The target was a bacterial RNA polymerase alpha subunit C-terminal domain-containing protein.

Target sequence: MKKKVSSTNRRVCSEGHIFYKSTDCPTCPVCEAAKKPIDGFLSLLSAPARRALENSGIKTAAQLAKRTEAEILQLHGMGKATIPILRSVLKSNKLSFRK

Starting antibody Fv, with each chain numbered sequentially: VH: EVQLVESGGGLVQPGGSLRLSCAASGFVLNIAKFNWVRQAPGKGLEWVGEIHILGNYQTTHYAESVKGRFTISRDDSKNSLYLQMNSLKTEDTAVYYCARFPIGEDFGGLELDDEDPWGQGTTVTVSS VL: DIVMTQTPLSLSVTPGQPASISCKSSQSLEVEDDTYLLNWVLQKPGQSPQRLIYEASNRVSGVPDRFSGSGSGTDFTLKISRVEAEDVGVYYCMQDATYNTFGQGTKLEIK

Computed backbone of the complex, before any changes:
Amino acid sequence: MKKKVSSTNRRVCSEGHIFYKSTDCPTCPVCEAAKKPIDGFLSLLSAPARRALENSGIKTAAQLAKRTEAEILQLHGMGKATIPILRSVLKSNKLSFRK
Amino acid sequence: EVQLVESGGGLVQPGGSLRLSCAASGFVLNIAKFNWVRQAPGKGLEWVGEIHILGNYQTTHYAESVKGRFTISRDDSKNSLYLQMNSLKTEDTAVYYCARFPIGEDFGGLELDDEDPWGQGTTVTVSS
Amino acid sequence: DIVMTQTPLSLSVTPGQPASISCKSSQSLEVEDDTYLLNWVLQKPGQSPQRLIYEASNRVSGVPDRFSGSGSGTDFTLKISRVEAEDVGVYYCMQDATYNTFGQGTKLEIK
Repeated sequence: MKKKVSSTNRRVCSEGHIFYKSTDCPTCPVCEAAKKPIDGFLSLLSAPARRALENSGIKTAAQLAKRTEAEILQLHGMGKATIPILRSVLKSNKLSFRK
Repeated sequence: EVQLVESGGGLVQPGGSLRLSCAASGFVLNIAKFNWVRQAPGKGLEWVGEIHILGNYQTTHYAESVKGRFTISRDDSKNSLYLQMNSLKTEDTAVYYCARFPIGEDFGGLELDDEDPWGQGTTVTVSS
Repeated sequence: DIVMTQTPLSLSVTPGQPASISCKSSQSLEVEDDTYLLNWVLQKPGQSPQRLIYEASNRVSGVPDRFSGSGSGTDFTLKISRVEAEDVGVYYCMQDATYNTFGQGTKLEIK
């Protein structure tokens, strides 16, 4: 027997997409999927870390390499567990963080 | 047991094409750096190219001598890597090895295997 | 491309004696403070290559501790403290700082 989702969980975004959330998060998953960059390495990151880089104008490994590790770690939403992932991405592109 | 096995070598004429396979067993193609390395008869080792795999993200790089002619790819469903060789030249005659190198970083909390398997090689002969 | 130059190209050693192989690169192999992307690779007769040392001085798991690597910048050394019969083969240095480049190889023989 399927349980009906209550009306308090139903959301409609500004584009008319209907979705259900168990929290007050306003993010529409359909809209967020459409916004997702084609940039391959950002897909390795949690949503907060990805947004931190995007908001700082970082979408490519070359752009990432222009920042120091400390600058990246200080970004809002960036956790220290993400840094090894970013080092691996830079290394795979024959780059490193700026010193 | 962790293994890499190359196959697909053979005799081909200059200007021809050949696809080499590198089949992995004992591990999955998930987080690793793989190299194709060749050895011409009686000569030393020469790097051909690499694929650096980070889950769904990857980069490839090639030696200048093969760039534009050789392409490295992967097929996760067959747990295999490929070296597509086009516009072959006599100087491409060699034994071709695939090898896995660790990436040297802790990736997302995963403990990375430090084994360095190399295949036994497959022979490519480019001759008229 | 980074050029890797090995010396000597051939080495004949009495069992139990030390051996030393030099590798020079045309550019620094440093990628971070005190980290150098220099590898040592051994190819024993009739076998596939195997890596011995990574990042200039770190032994690959299972490699005997008689093998040691050292060096920095452009100058690197592989040392074998006591050569054994099983150590026969061709030793290559290989950089992976800018793609990959092998040295010419050093053939080690027992006399």

All structures were computed, and each effect reflects a predicted interface score rather than a measurement.

The heavy-chain variant H52L/Y57L/D106M was predicted to bind far worse than the starting design, which served as the initial reference. In CDR-H2, His52 had rested against target Ser92, while Tyr57 had covered target Gly40, Phe41, Leu44 and Val89 and hydrogen-bonded to Asn93. Asp106 in CDR-H3 had only grazed target Pro84. The variant could not be placed reliably on the target. Loss of the CDR-H2 rings was a plausible cause, although the effects of the three replacements could not be separated.

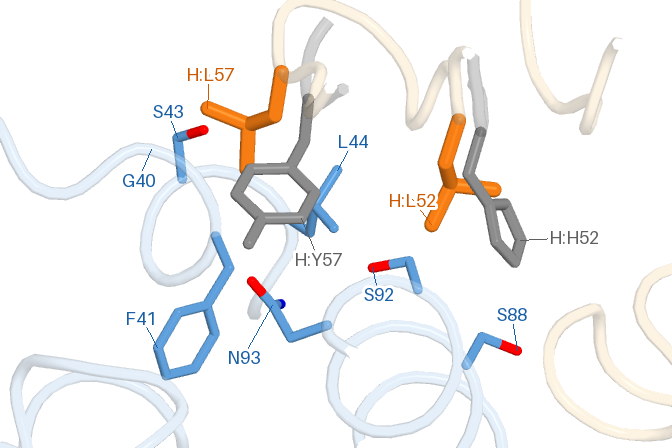
Heavy-chain Y57L and H52L laid onto the reference pose near target Phe41, Leu44, Ser92 and Asn93, with old side chains gray, new ones orange and target residues blue. Throughout, dashed lines are the polar contacts of just the one model drawn; the text goes by what most predictions agree on, which may be fewer bonds.

Heavy-chain K33D/H52D/G104W was also far inferior by the score. Lys33 in CDR-H1 had lain close to the like charge of target Lys94, so an aspartate there might have been expected to help. However, the variant also removed the heavy-chain His52 ring from target Ser92 and put a bulky indole in CDR-H3, where Gly104 had just reached target Lys91. With no dependable model of the complex, lost packing and crowding both remained possible explanations.

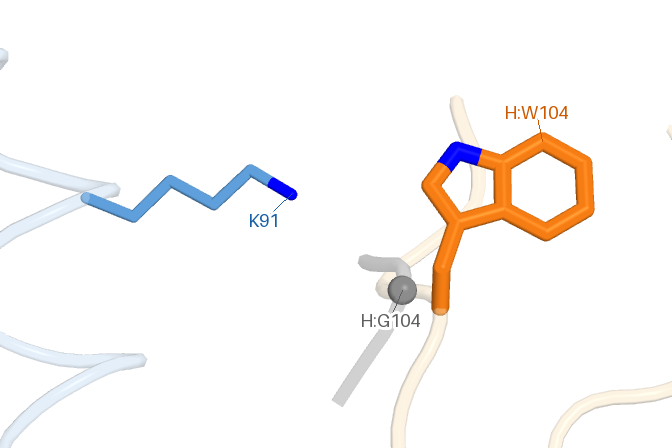
Heavy-chain G104W laid onto the reference pose beside target Lys91.

The single light-chain replacement V31W was predicted to be helpful, and this variant became the reference. Val31 in CDR-L1 had made only marginal contact with target Ser96, whereas tryptophan packed against both that loop residue and the helical Lys91. The broad indole probably spanned a gap that valine could not, with the aliphatic part of the lysine offering a suitable surface. The gain came even though light-chain Glu32 now lay near the like charge of target Glu69.

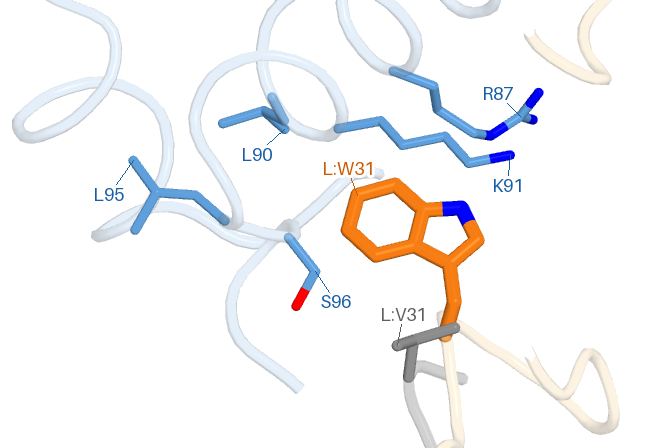
Light-chain V31W with target Arg87, Leu90, Lys91, Leu95 and Ser96.

Adding heavy-chain G55L gave better predicted binding, and the replacement was carried forward. Gly55 in CDR-H2 had made no consistent contact, but leucine reached target Pro29 and Leu44, and the neighbouring heavy-chain Asn56 gained a hydrogen bond to target Ser43. Covering these nonpolar target residues with an aliphatic side chain was a likely source of the benefit.

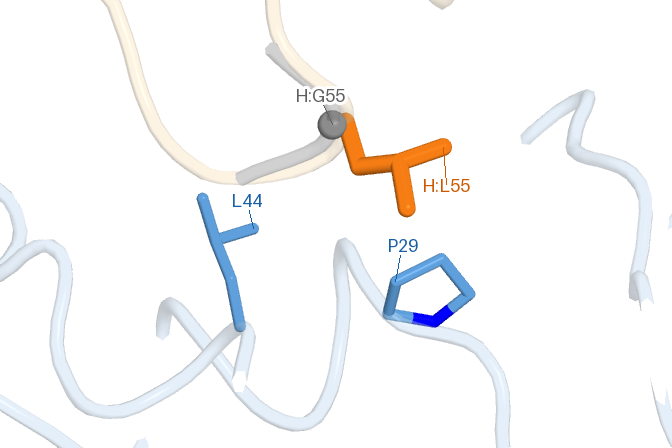
Heavy-chain G55L with target Pro29 and Leu44, the earlier binder laid onto the new pose.

Light-chain E30D was predicted to be harmless but offered no advantage, so the reference was kept. Glu30 in CDR-L1 had lacked a steady partner, and the shorter aspartate formed a salt bridge with target Lys99. An ion pair at the target's terminus may have done little more than repay the cost of displacing water and ordering the lysine.

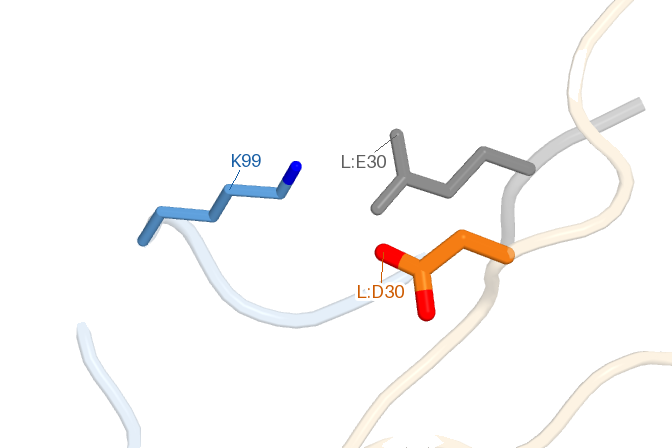
Light-chain E30D beside target Lys99.

With heavy-chain F27V the score was essentially unchanged, and the replacement was not retained. Neither phenylalanine nor valine at this CDR-H1 position engaged the target persistently, consistent with a site that contributed little to the interface.

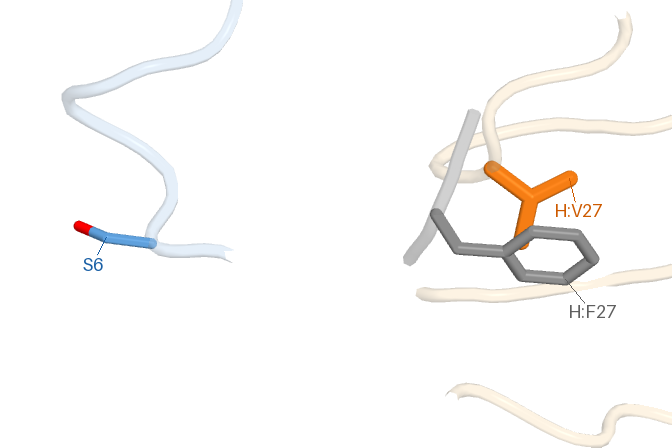
Heavy-chain F27V with target Ser6.

A variant combining heavy-chain Y57L/I103L with light-chain E32S was predicted to bind worse than the reference and was set aside. Heavy-chain Leu57 still met target Gly40 and Leu44, but lacked the tyrosine's packing on Phe41 and Val89 and its hydrogen bond to Asn93. Heavy-chain residue 103 touched the target only lightly in either form. Light-chain Ser32 escaped the repulsion from target Glu69, yet gave up the glutamate's salt bridge to Arg87, its contact with Ser96 and its hydrogen bond to the Phe97 backbone. Losses on either chain could therefore have contributed.

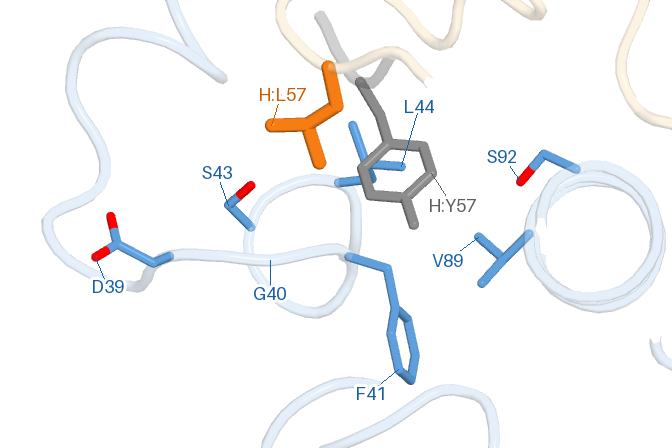
Heavy-chain Y57L among target Gly40, Phe41, Leu44 and Val89.

Heavy-chain L54F was predicted to be very harmful, leaving the reference in place. Leu54 in CDR-H2 had fitted against Ser88 and Val89 on a target helix, and with phenylalanine the complex no longer had a well-defined arrangement. Because both side chains are hydrophobic, the result suggested a constraint of shape, in which a larger, rigid ring could not occupy the space that suited a branched chain.

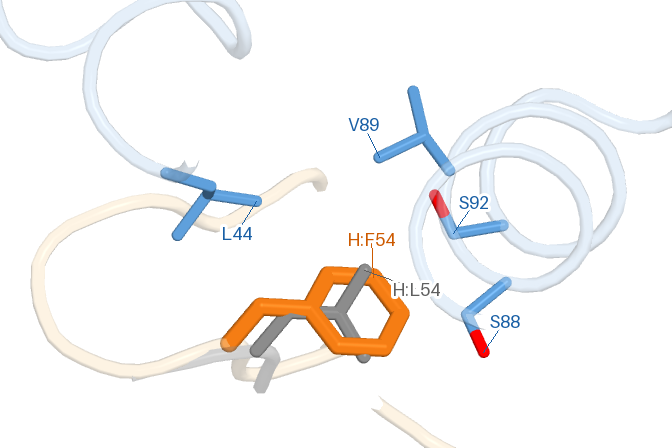
Heavy-chain L54F laid onto the reference pose near target Leu44, Ser88, Val89 and Ser92.

The heavy-chain E50G variant was inferior by the score and was not adopted. Glycine removed the salt bridge between Glu50 in CDR-H2 and target Lys94, and the binder shifted. Heavy-chain His61 gained a hydrogen bond to the target Ser92 backbone, the light-chain Asp96 backbone bonded to target Lys94, and heavy-chain Lys33 no longer lay close to that lysine. Light-chain Leu37, however, lost its packing on target Lys91. The favourable adjustments apparently did not make up for the missing charge pair and packing.

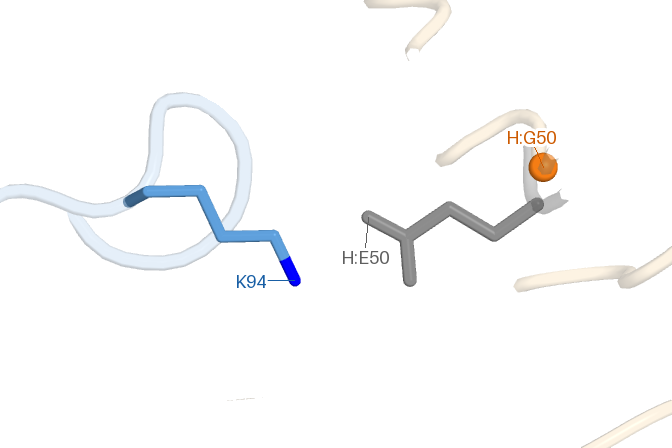
Heavy-chain E50G beside target Lys94.

Heavy-chain D106P together with light-chain E32S/A97L was predicted to bind better, and all three replacements entered the reference. In CDR-H3, proline settled against target Pro84, which aspartate had scarcely reached. Light-chain Ser32 again shed the glutamate's contacts, including the unfavourable approach to target Glu69, but this time formed a hydrogen bond to Arg87. Light-chain residue 97 remained at the fringe of target Lys94, and heavy-chain His61 gained a hydrogen bond to the target Ser92 backbone. Nonpolar packing and relief of repulsion were both plausible contributors, but no replacement was isolated, and E32S had now appeared in both an inferior and a superior variant.

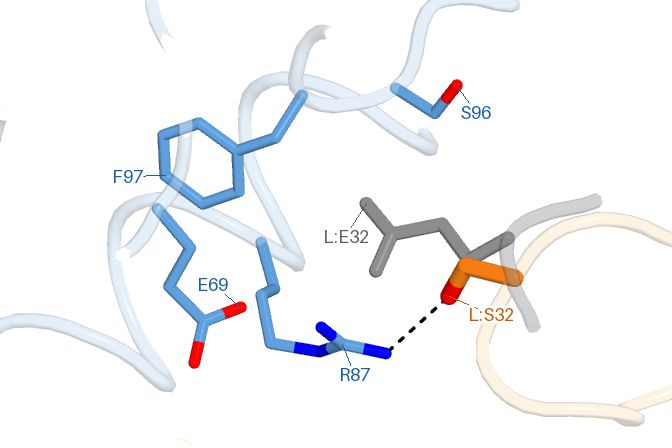
Light-chain E32S with target Glu69, Arg87, Ser96 and Phe97.

Light-chain Y99I was superior by the score and was also retained. Tyr99 in CDR-L3 had lain against target Lys94, whereas isoleucine made no lasting contact, so the side chain's own interactions did not explain the gain. The binder moved, however, and the backbone of light-chain Thr98 formed a hydrogen bond to target Lys94. Removing the ring may have allowed the loop to approach the lysine differently.

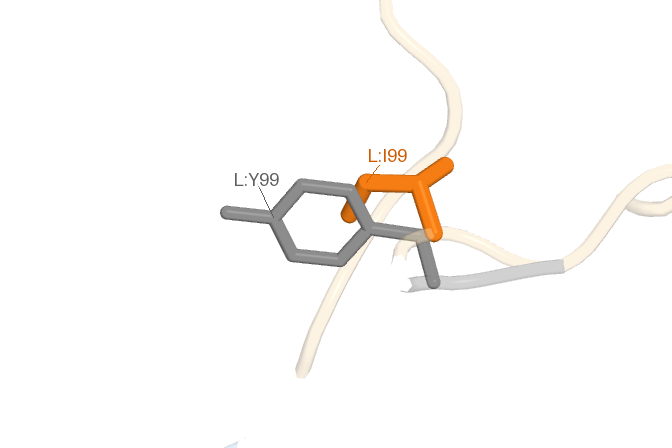
Light-chain Y99I, the earlier binder laid onto the new pose, with no target residue near enough to be drawn.

Heavy-chain N56L left predicted binding about the same, and the reference did not change. The hydrogen bond from Asn56 in CDR-H2 to target Ser43 disappeared, the pose shifted, and leucine found no stable partner. That bond thus seemed to be worth little, or to be offset by the rearrangement.

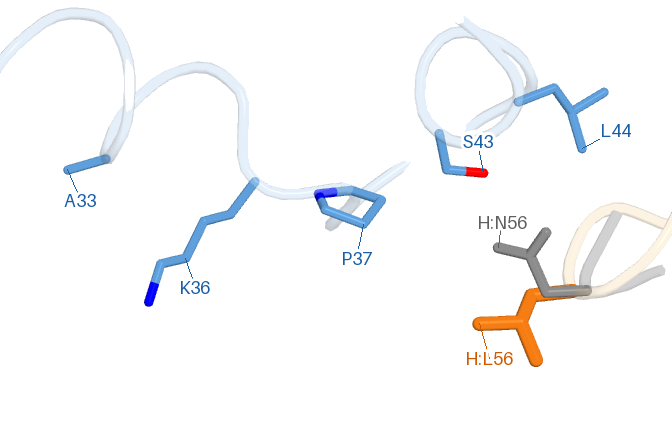
Heavy-chain N56L with target Ala33, Lys36, Pro37, Ser43 and Leu44.

Light-chain W31Y was roughly equivalent to the reference by the score, so tryptophan was kept. Tyrosine preserved the packing on target Lys91 and Ser96 and the hydrogen bond to the Leu95 backbone, but not the packing on Arg87 or the bond to Ser96. As the binder shifted, light-chain Glu30 lost a salt bridge it had by then formed with target Lys99, and light-chain Ser32 lost its bond to target Arg87. Tolerance of these losses suggested that the contacts shared by the two aromatic residues were the more important ones.

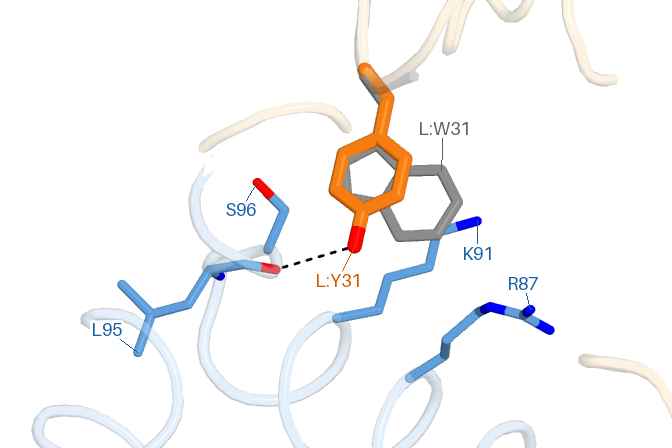
Light-chain W31Y with target Arg87, Lys91, Leu95 and Ser96, the earlier binder laid onto the new pose.

The heavy-chain E50S variant was predicted to bind far worse and was discarded. Serine, short and uncharged, could not reproduce the glutamate's salt bridge to target Lys94, and the binder's position on the target became uncertain. Together with the milder setback from glycine, this pointed to a need for an acidic side chain at this site.

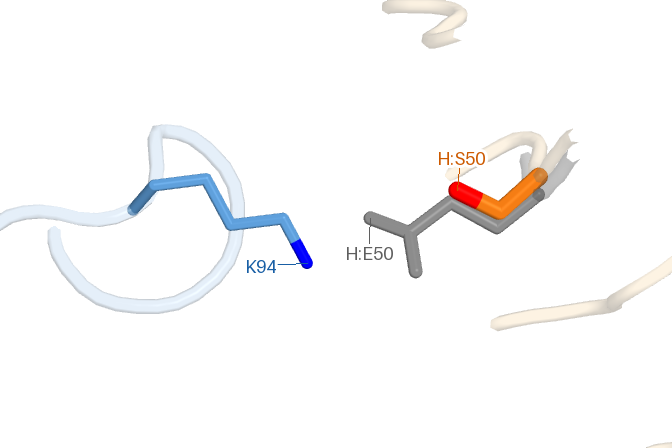
Heavy-chain E50S laid onto the reference pose beside target Lys94.

Heavy-chain N56Y was predicted to be helpful and became part of the reference. Where asparagine had bonded only to target Ser43, tyrosine, in an adjusted pose, packed against Ala33, Ser43 and Leu44 and hydrogen-bonded to the backbone of Gly40, Ser43 and Leu44. Since leucine had brought no gain here, hydrophobicity alone appeared insufficient. The site more probably rewarded the reach of an aromatic ring combined with the ability to form hydrogen bonds.

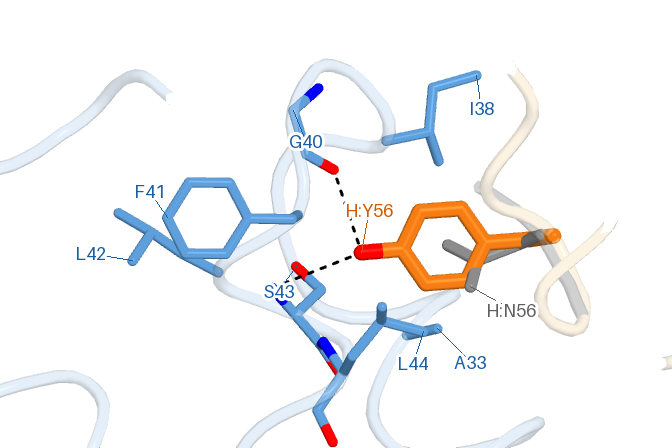
Heavy-chain N56Y with target Ala33, Gly40, Ser43 and Leu44, the earlier binder laid onto the new pose.

This last variant was the best of the series and was predicted to bind far better than the starting design, with a confidently modelled interface. It carried heavy-chain G55L/N56Y/D106P and light-chain V31W/E32S/A97L/Y99I.

Final sequence: VH: EVQLVESGGGLVQPGGSLRLSCAASGFVLNIAKFNWVRQAPGKGLEWVGEIHILLYYQTTHYAESVKGRFTISRDDSKNSLYLQMNSLKTEDTAVYYCARFPIGEPFGGLELDDEDPWGQGTTVTVSS VL: DIVMTQTPLSLSVTPGQPASISCKSSQSLEWSDDTYLLNWVLQKPGQSPQRLIYEASNRVSGVPDRFSGSGSGTDFTLKISRVEAEDVGVYYCMQDLTINTFGQGTKLEIK

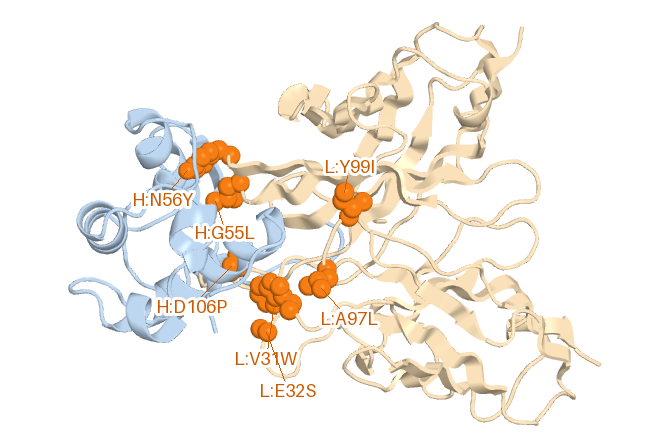
The whole final complex, with the target pale blue, the binder pale orange and the side chains that differ from the start as orange spheres.

Overall, the predictions favoured an interface carried by CDR-H2. In the heavy chain, this meant glutamate at position 50 to pair with target Lys94, leucine at 54 against target Ser88 and Val89, an aliphatic side chain at 55 over target Leu44, and tyrosine at 56 for both packing and hydrogen bonds. Heavy-chain His52, Tyr57 and Pro106 also appeared suitable, although the evidence came only from combined replacements. In the light chain, the score favoured tryptophan or tyrosine at position 31, across target Lys91 and Ser96, and isoleucine over tyrosine at 99. The clearest changes to avoid were a small, uncharged residue at heavy-chain position 50 and a bulky ring at heavy-chain position 54.